# Side-chain swaps in a nanobody against a TonB C-terminal domain

An arginine projects from a β-strand in the middle of this site, flanked by a helix, a neighbouring strand and loops rich in charged residues. It belongs to the target, a TonB C-terminal domain-containing protein from Brevundimonas, and the binder is a nanobody (VHH). All structures and binding outcomes here come from computation, and none has been measured.

Target sequence: QRPTQNRGRPAPGQQGAGSAPRATGPQLAALGAQVTPNWNLNCDMPGMDDLVIRVTVRLSADGQIIGTPRLQDTRNDPTWRAASEAMLRALRATSPFTVPDGFQAQEVPFRFETKRQCGNR

Starting nanobody: QVQLVESGGGLVQAGGSLRLSCAASGFTFSSNDMHWYRQAPGKEREWVAAISSSGSSTHYADSVKGRFTISRDNAKNTVYLQMNSLKPEDTAVYYCNVNVLIYEYIGENYWGQGTQVTVSA

Computed backbone of the complex, before any changes:
């Protein structure tokens, strides 16, 4: 399934009257790239190089975070908490995001890997 | 097309055991963490367990820790949930979940159809 649709194709006969295209994959990736400079990890913690943080963020048309980012996993081990709390801080520090022209308010299903953040990309 | 198919659910008395399986296809199974969630009637879907792509680390919700064991067989593209010491509170539809990277920093969640587990007092 695609991140912006509830079906595989746009509705037949429905054209851009009253709707604009959702952000493209590369545009969404550019949003994620704005977050990682603010994501500060203690990479020496046990297991810090082996986490995948899944967090859904609703952004306004102006790139502001709406509501509270939602972590999909509710793990509570110390290394997980450190990485996920740092991610929440990174998201807040990034808001407002720089968004493409015509961006519509939408949920962005971010996926961040501590391995990439602690290693060379 | 990503598919996740759960099986192994059923009716069991409290204190009993069940083993759930989730057969996966349509993505690189060995490169992705796998998760189990559950949803009881009238409640939100809740995370239960996770296993890393290699199987080297596992994590559990506090409510199931010590009773449930997640495992995987990457040769069979299958993830398992061994559920021991079952309680009526474990009654739920159990779902297999994967988040697949679709663009840098962007994941997409896929869910199975679920398998019912009912634990009688």
């Amino acid at each position: 399934q695609r991140p912006t649709q509830n079906r595989g194709r746009p509705a037949p006969g429905q054209q851009g009257a009253g709707s604009a295209p959702r952000a493209t994959g590369p545009q969404l990736a550019a949003l994620g790239a704005q977050v990682t400079p603010n994501w500060n990890l203690n990479c020496d913690m046990p297991g810090m190089d082996d986490l995948v943080i899944r967090v859904t963020v609703r952004l306004s048309a102006d790139g502001q975070i709406i509501g509270t980012p939602r972590l999909q996993d509710t793990r509570n081990d110390p290394t997980w908490r450190a990485a996920s709390e740092a991610m929440l801080r990174a998201l807040r520090a990034t808001s407002p995001f720089t968004v493409p022209d015509g961006f519509q308010a939408q949920e962005v299903p971010f996926r961040f890997e501590t391995k990439r953040q602690c290693g060379n990309r | 097309q990503v598919q996740l198919v759960e099986s192994g659910g059923g009716l069991v008395q409290a204190g009993g055991s069940l083993r759930l399986s989730c057969a996966a296809s349509g993505f690189t199974f060995s490169s992705n963490d796998m998760h189990w969630y559950r949803q009881a009637p009238g409640k939100e879907r809740e995370w239960v367990a996770a296993i890393s792509s290699s199987g080297s680390s596992t994590h559990y919700a506090d409510s199931v820790k010590g009773r449930f064991t997640i495992s995987r067989d990457n040769a069979k593209n299958t993830v398992y949930l061994q559920m021991n010491s079952l309680k009526p509170e474990d009654t739920a539809v159990y779902y297999c979940n994967v988040n697949v990277l679709i663009y840098e920093y962007i994941g997409e969640n896929y869910w199975g159809q679920g398998t019912q587990v009912t634990v009688s007092a």

Numbering runs sequentially along each chain, without an antibody scheme. In the starting model, the arginine, target R54, is ringed by nanobody H35, Y37, N97, N99 and N109. CDR3 runs along target P109 to F112 and reaches the helix, while CDR2 faces target D50 and R75. Each step alters the nanobody and is compared with the incumbent, the best design up to that point.

## Step 1: Y105E

Y105, in CDR3, rests against target G32, A33, T36 and F112, and its backbone hydrogen-bonds to that of target R111. With glutamate here the design ranks far worse, and no reliable binding arrangement emerges. A carboxylate is probably a poor substitute for a ring on this largely nonpolar surface.

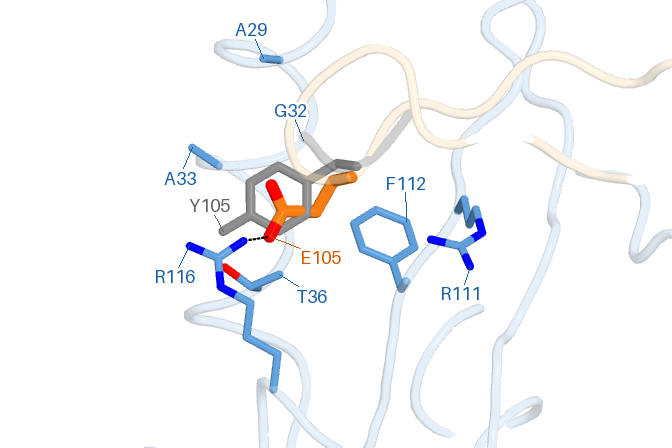
Y105E near target G32, A33, T36 and F112, with the old side chain gray, the new one orange and target residues blue. Dashes in these pictures mark polar contacts in a single prediction; the discussion ignores those that don't recur across predictions.

## Step 2: S56R and G107I

S56, in CDR2, only grazes target D50, while G107, in CDR3, shares a backbone hydrogen bond with target P109. The pair ranks far worse. The nanobody cannot be placed on the target with confidence, and this step alone cannot say which swap is responsible.

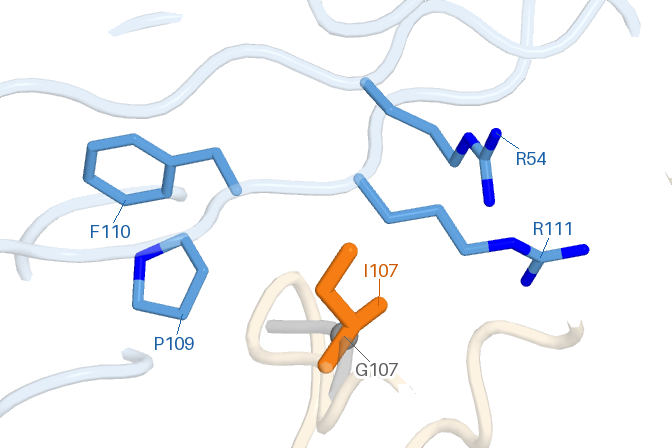
G107I with target R54, P109, F110 and R111.

## Step 3: V98Y and Y105M

V98, in CDR3, has marginal contact with target R54, and Y105 spans the target helix and F112. This variant also ranks far worse, and its placement is uncertain. Flexible methionine may not replace a flat ring, but the added bulk at 98 could equally be at fault.

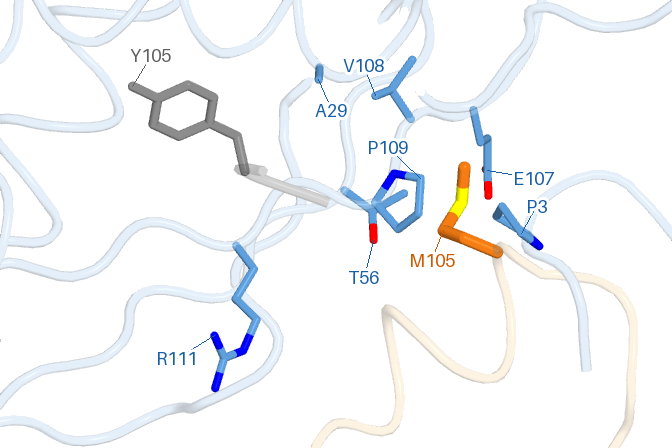
Y105M, laid onto the earlier design's pose, with target A29, V108, P109 and R111.

## Step 4: D33E and E108V

D33, in CDR1, brushes target V52, and E108, in CDR3, has no lasting target contact. The design ranks better and becomes the incumbent.

E33 lies against target V52 and forms a salt bridge with target R75, which loses its hydrogen bond to nanobody H59. V108 stays clear of the target. Nanobody W47 gains contact with target D73, and the backbone of nanobody N99 bonds to target R111. Glutamate's longer reach is a plausible cause, although neither swap is tested alone.

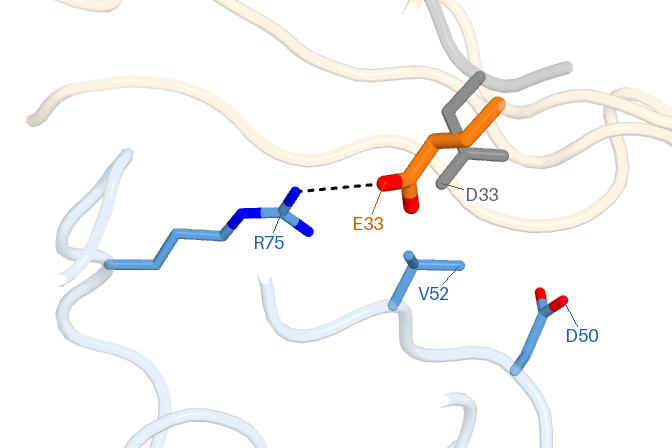
D33E with target D50, V52 and R75.

## Step 5: V100E and Y103L

Both positions are in CDR3, where V100 skims target R111 and Y103 leans on G25 of the target helix. Together the swaps rank far worse. L103 still meets G25, E100 finds no stable partner, and nanobody E33 slips off target V52. These modest changes do not explain so large a drop.

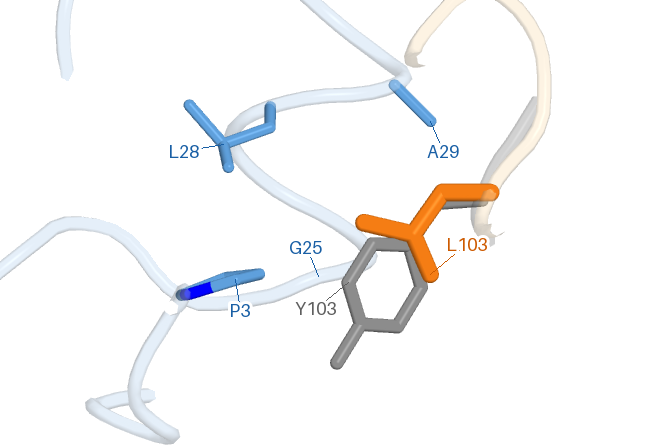
Y103L with target G25, L28 and A29.

## Step 6: N109T

N109, late in CDR3, hydrogen-bonds to target R54 and Q72. Threonine leaves the design ranking far worse. T109 holds neither partner, and nanobody E33 loses target V52. The short, branched side chain probably cannot reach the pair.

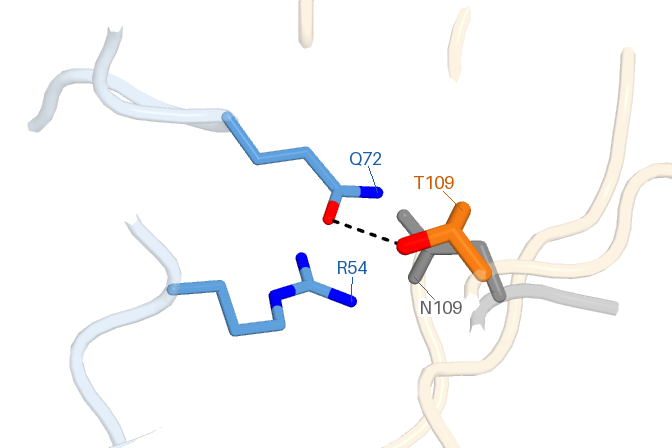
N109T with target R54 and Q72.

## Step 7: G107I

G107, whose backbone pairs with target P109, is now swapped by itself. The result ranks far worse, with no dependable model of the complex. This swap is therefore enough to produce a drop like that of step 2. Glycine may allow a close approach or a backbone shape that isoleucine does not.

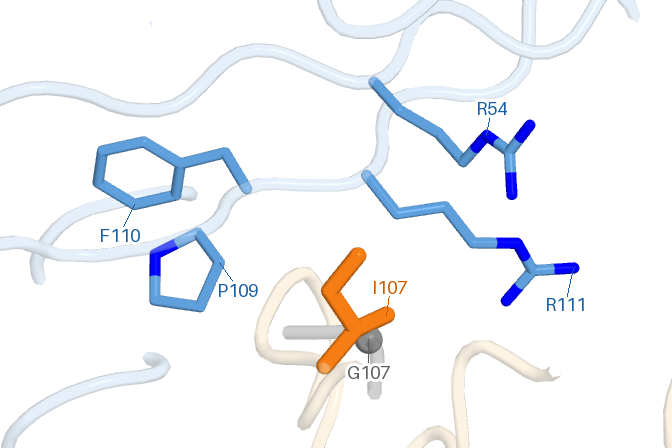
G107I with target R54 and P109 to R111.

## Step 8: S52I

In the incumbent, S52 of CDR2 hydrogen-bonds to target D50. The isoleucine variant ranks worse. I52 touches D50 without bonding to it, and target R75 trades its salt bridge with nanobody E33 for a hydrogen bond with nanobody H59. A hydroxyl likely suits the carboxylate better than a hydrocarbon does.

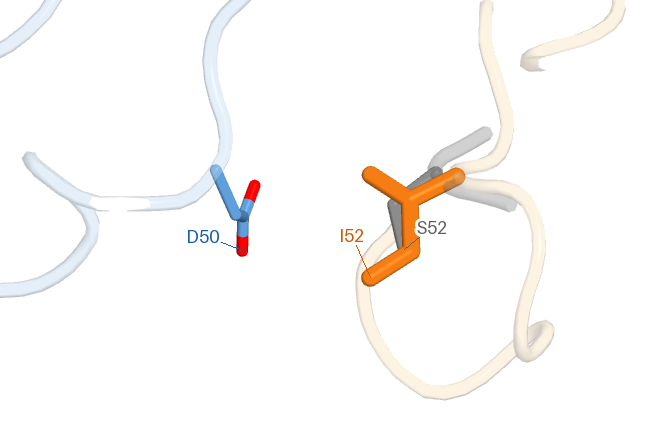
S52I with target D50.

## Step 9: I106L

I106, in CDR3, sits against target L28 and F110, between helix and strand. Its isomer leucine ranks worse. L106 keeps both partners and adds target G25 and A29, while nanobody E33 loses target V52. Wider contact need not mean a better fit, and isoleucine's branching near the backbone may suit this stretch of the loop.

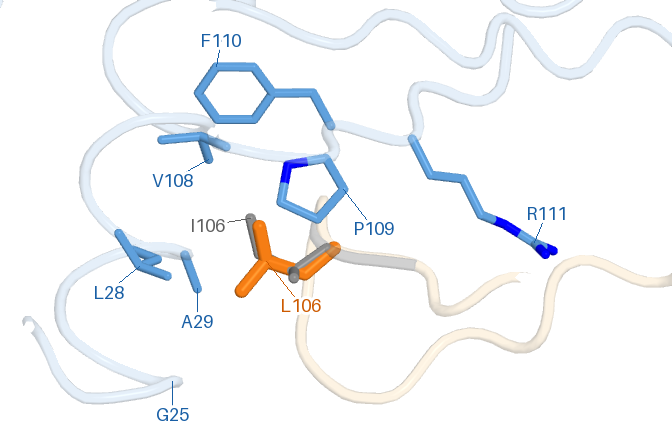
I106L with target G25, L28, A29 and F110.

## Step 10: S52P and N109L

S52 hydrogen-bonds to target D50, and N109 to target R54 and Q72. Swapping both gives a design that ranks worse. P52 hardly reaches D50, and L109 lies against R54 and Q72 without hydrogen bonds. The drop is smaller than with N109T, perhaps because leucine fills the space much as asparagine does, but the cost cannot be divided between the swaps.

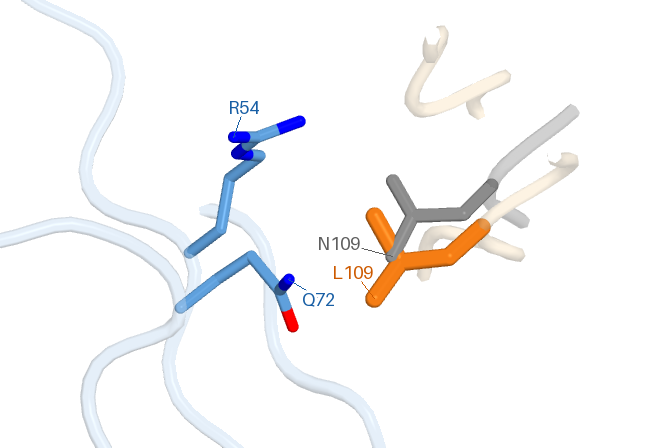
N109L with target R54 and Q72.

## Step 11: N97A

N97, at the base of CDR3, hydrogen-bonds to target R54. With alanine, the design ranks far worse.

A97 makes no lasting contact, and the disturbance spreads. Nanobody E33 leaves target V52 and comes near the like-charged target D73. Nanobody W47 loses target R75, and nanobody D62 loses its bond to target N76. The amide seems to help position this whole face of the nanobody.

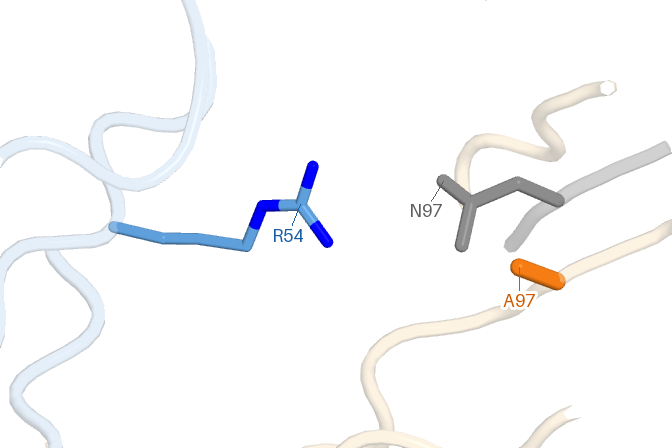
N97A with target R54.

## Step 12: Y105V

Y105 covers target G32, A33, T36, F112 and R116 in the incumbent. Valine ranks far worse. V105 keeps the backbone bond to target R111 and touches target F110 and F112, but the helix contacts vanish and the nanobody shifts. Taken with the glutamate and methionine variants, this suggests that bridging helix and strand takes a large ring.

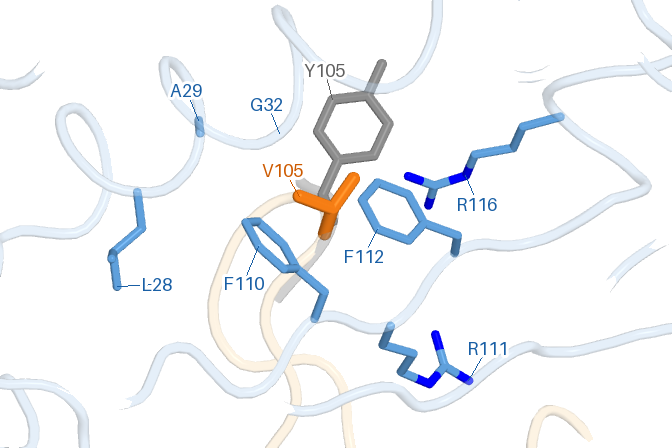
Y105V with target G32, F110, R111, F112 and R116.

## Step 13: N99S

N99, in CDR3, rests on target R54 and hydrogen-bonds to target R111 through both backbone and side chain. Serine ranks better, and this design is the new incumbent. S99 keeps the R54 contact and the backbone bond but gives up the side-chain bond. The contacts offer no clear reason for the gain, though a smaller residue may fit more easily between the arginines.

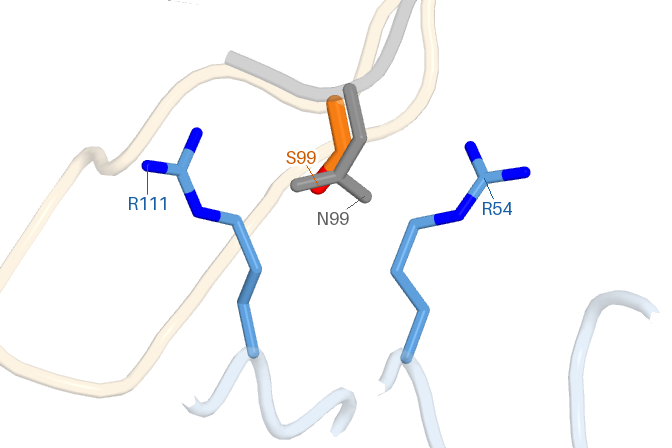
N99S with target R54 and R111.

## Step 14: G107I

G107 still pairs with the backbone of target P109, and isoleucine is now tried alongside S99. It ranks far worse.

This time the model shows I107 keeping the backbone bond and pressing against target R54, P109, F110 and R111. Nanobody S99 switches from resting on R54 to hydrogen-bonding with it, nanobody N32 loses its bond to R111, and nanobody E33 loses its salt bridge to target R75. The added bulk probably displaces neighbours in an already full space.

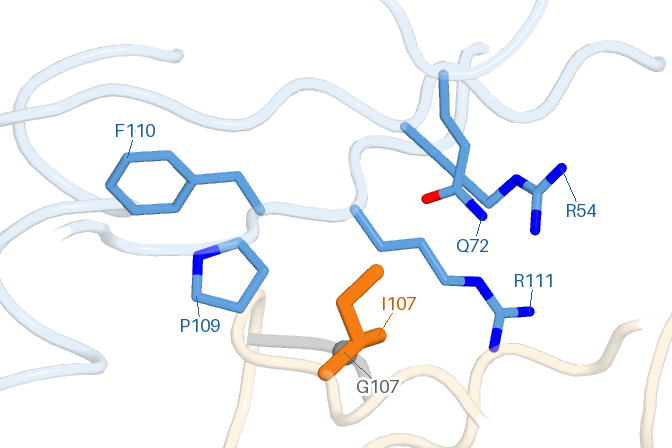
G107I with target R54, Q72, P109, F110 and R111.

## Step 15: S56R

S56 now hydrogen-bonds to target D50. Arginine, introduced alone, ranks better and is carried forward.

R56 lies along D50 and forms salt bridges with both target D49 and D50. The backbone of nanobody S57 also bonds to D50, and nanobody H59 regains its bond to target R75. A long, positive side chain likely complements this acidic loop, a benefit that G107I may have masked in step 2.

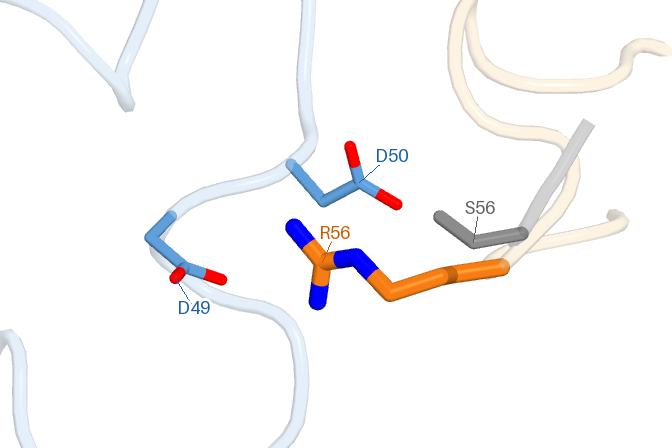
S56R with target D49 and D50.

## Step 16: I106G and Y110G

I106 contacts target L28 and F110, whereas nanobody Y110 has no persistent target partner. The double glycine variant ranks far worse.

G106 only brushes target L28, P109 and R111, and G110 remains out of contact. Nanobody Y105 gains target A29, but R56 and S57 lose part of their hold on the target's acidic loop. Lost nonpolar contact and a looser CDR3 could both contribute.

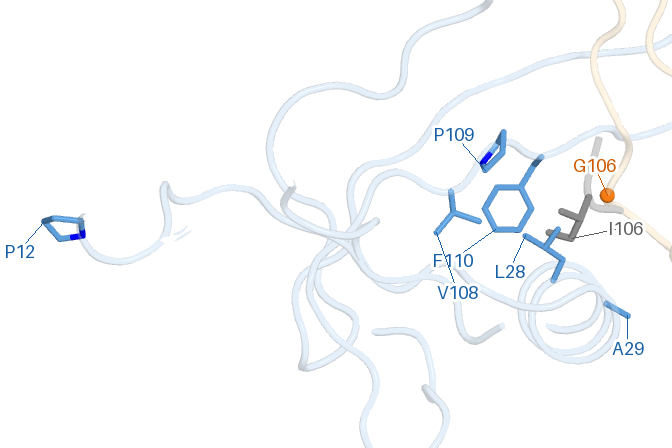
I106G with target L28, P109 and F110.

## The final design

The best design overall is that of step 15, carrying D33E, S56R, N99S and E108V. It ranks far better than the start, and its interface is predicted with confidence.

Final nanobody: QVQLVESGGGLVQAGGSLRLSCAASGFTFSSNEMHWYRQAPGKEREWVAAISSSGRSTHYADSVKGRFTISRDNAKNTVYLQMNSLKPEDTAVYYCNVSVLIYEYIGVNYWGQGTQVTVSA

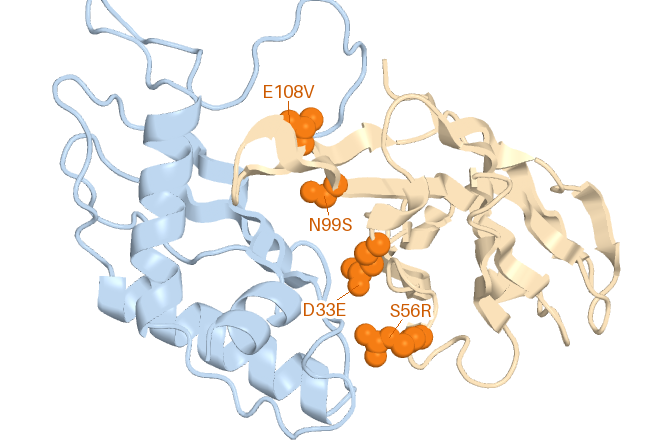
The final complex, with the target pale blue, the nanobody pale orange and side chains that differ from the start as orange spheres.

## What this target wants from a binder

The predictions favor polar partners around target R54, supplied by nanobody H35, Y37, N97 and N109, with a small serine at 99. Along the target helix and the adjoining strand, they favor tyrosine at nanobody position 105, isoleucine at 106 and glycine at 107, with the CDR3 backbone pairing to target P109 and R111.

Toward the edges, they favor complementary charge. Nanobody R56 meets target D49 and D50, supported by the hydroxyl of nanobody S52. Nanobody E33 reaches target R75, although its benefit is seen only together with E108V, and the untested nanobody E104 pairs with target R116.

The changes to avoid, by these predictions, are bulk at nanobody position 107, loss of the ring at 105, loss of the amides at 97 and 109, and nonpolar residues at 52. Extra contact is a poor guide by itself, since I106L and G107I both touch more of the target and rank worse.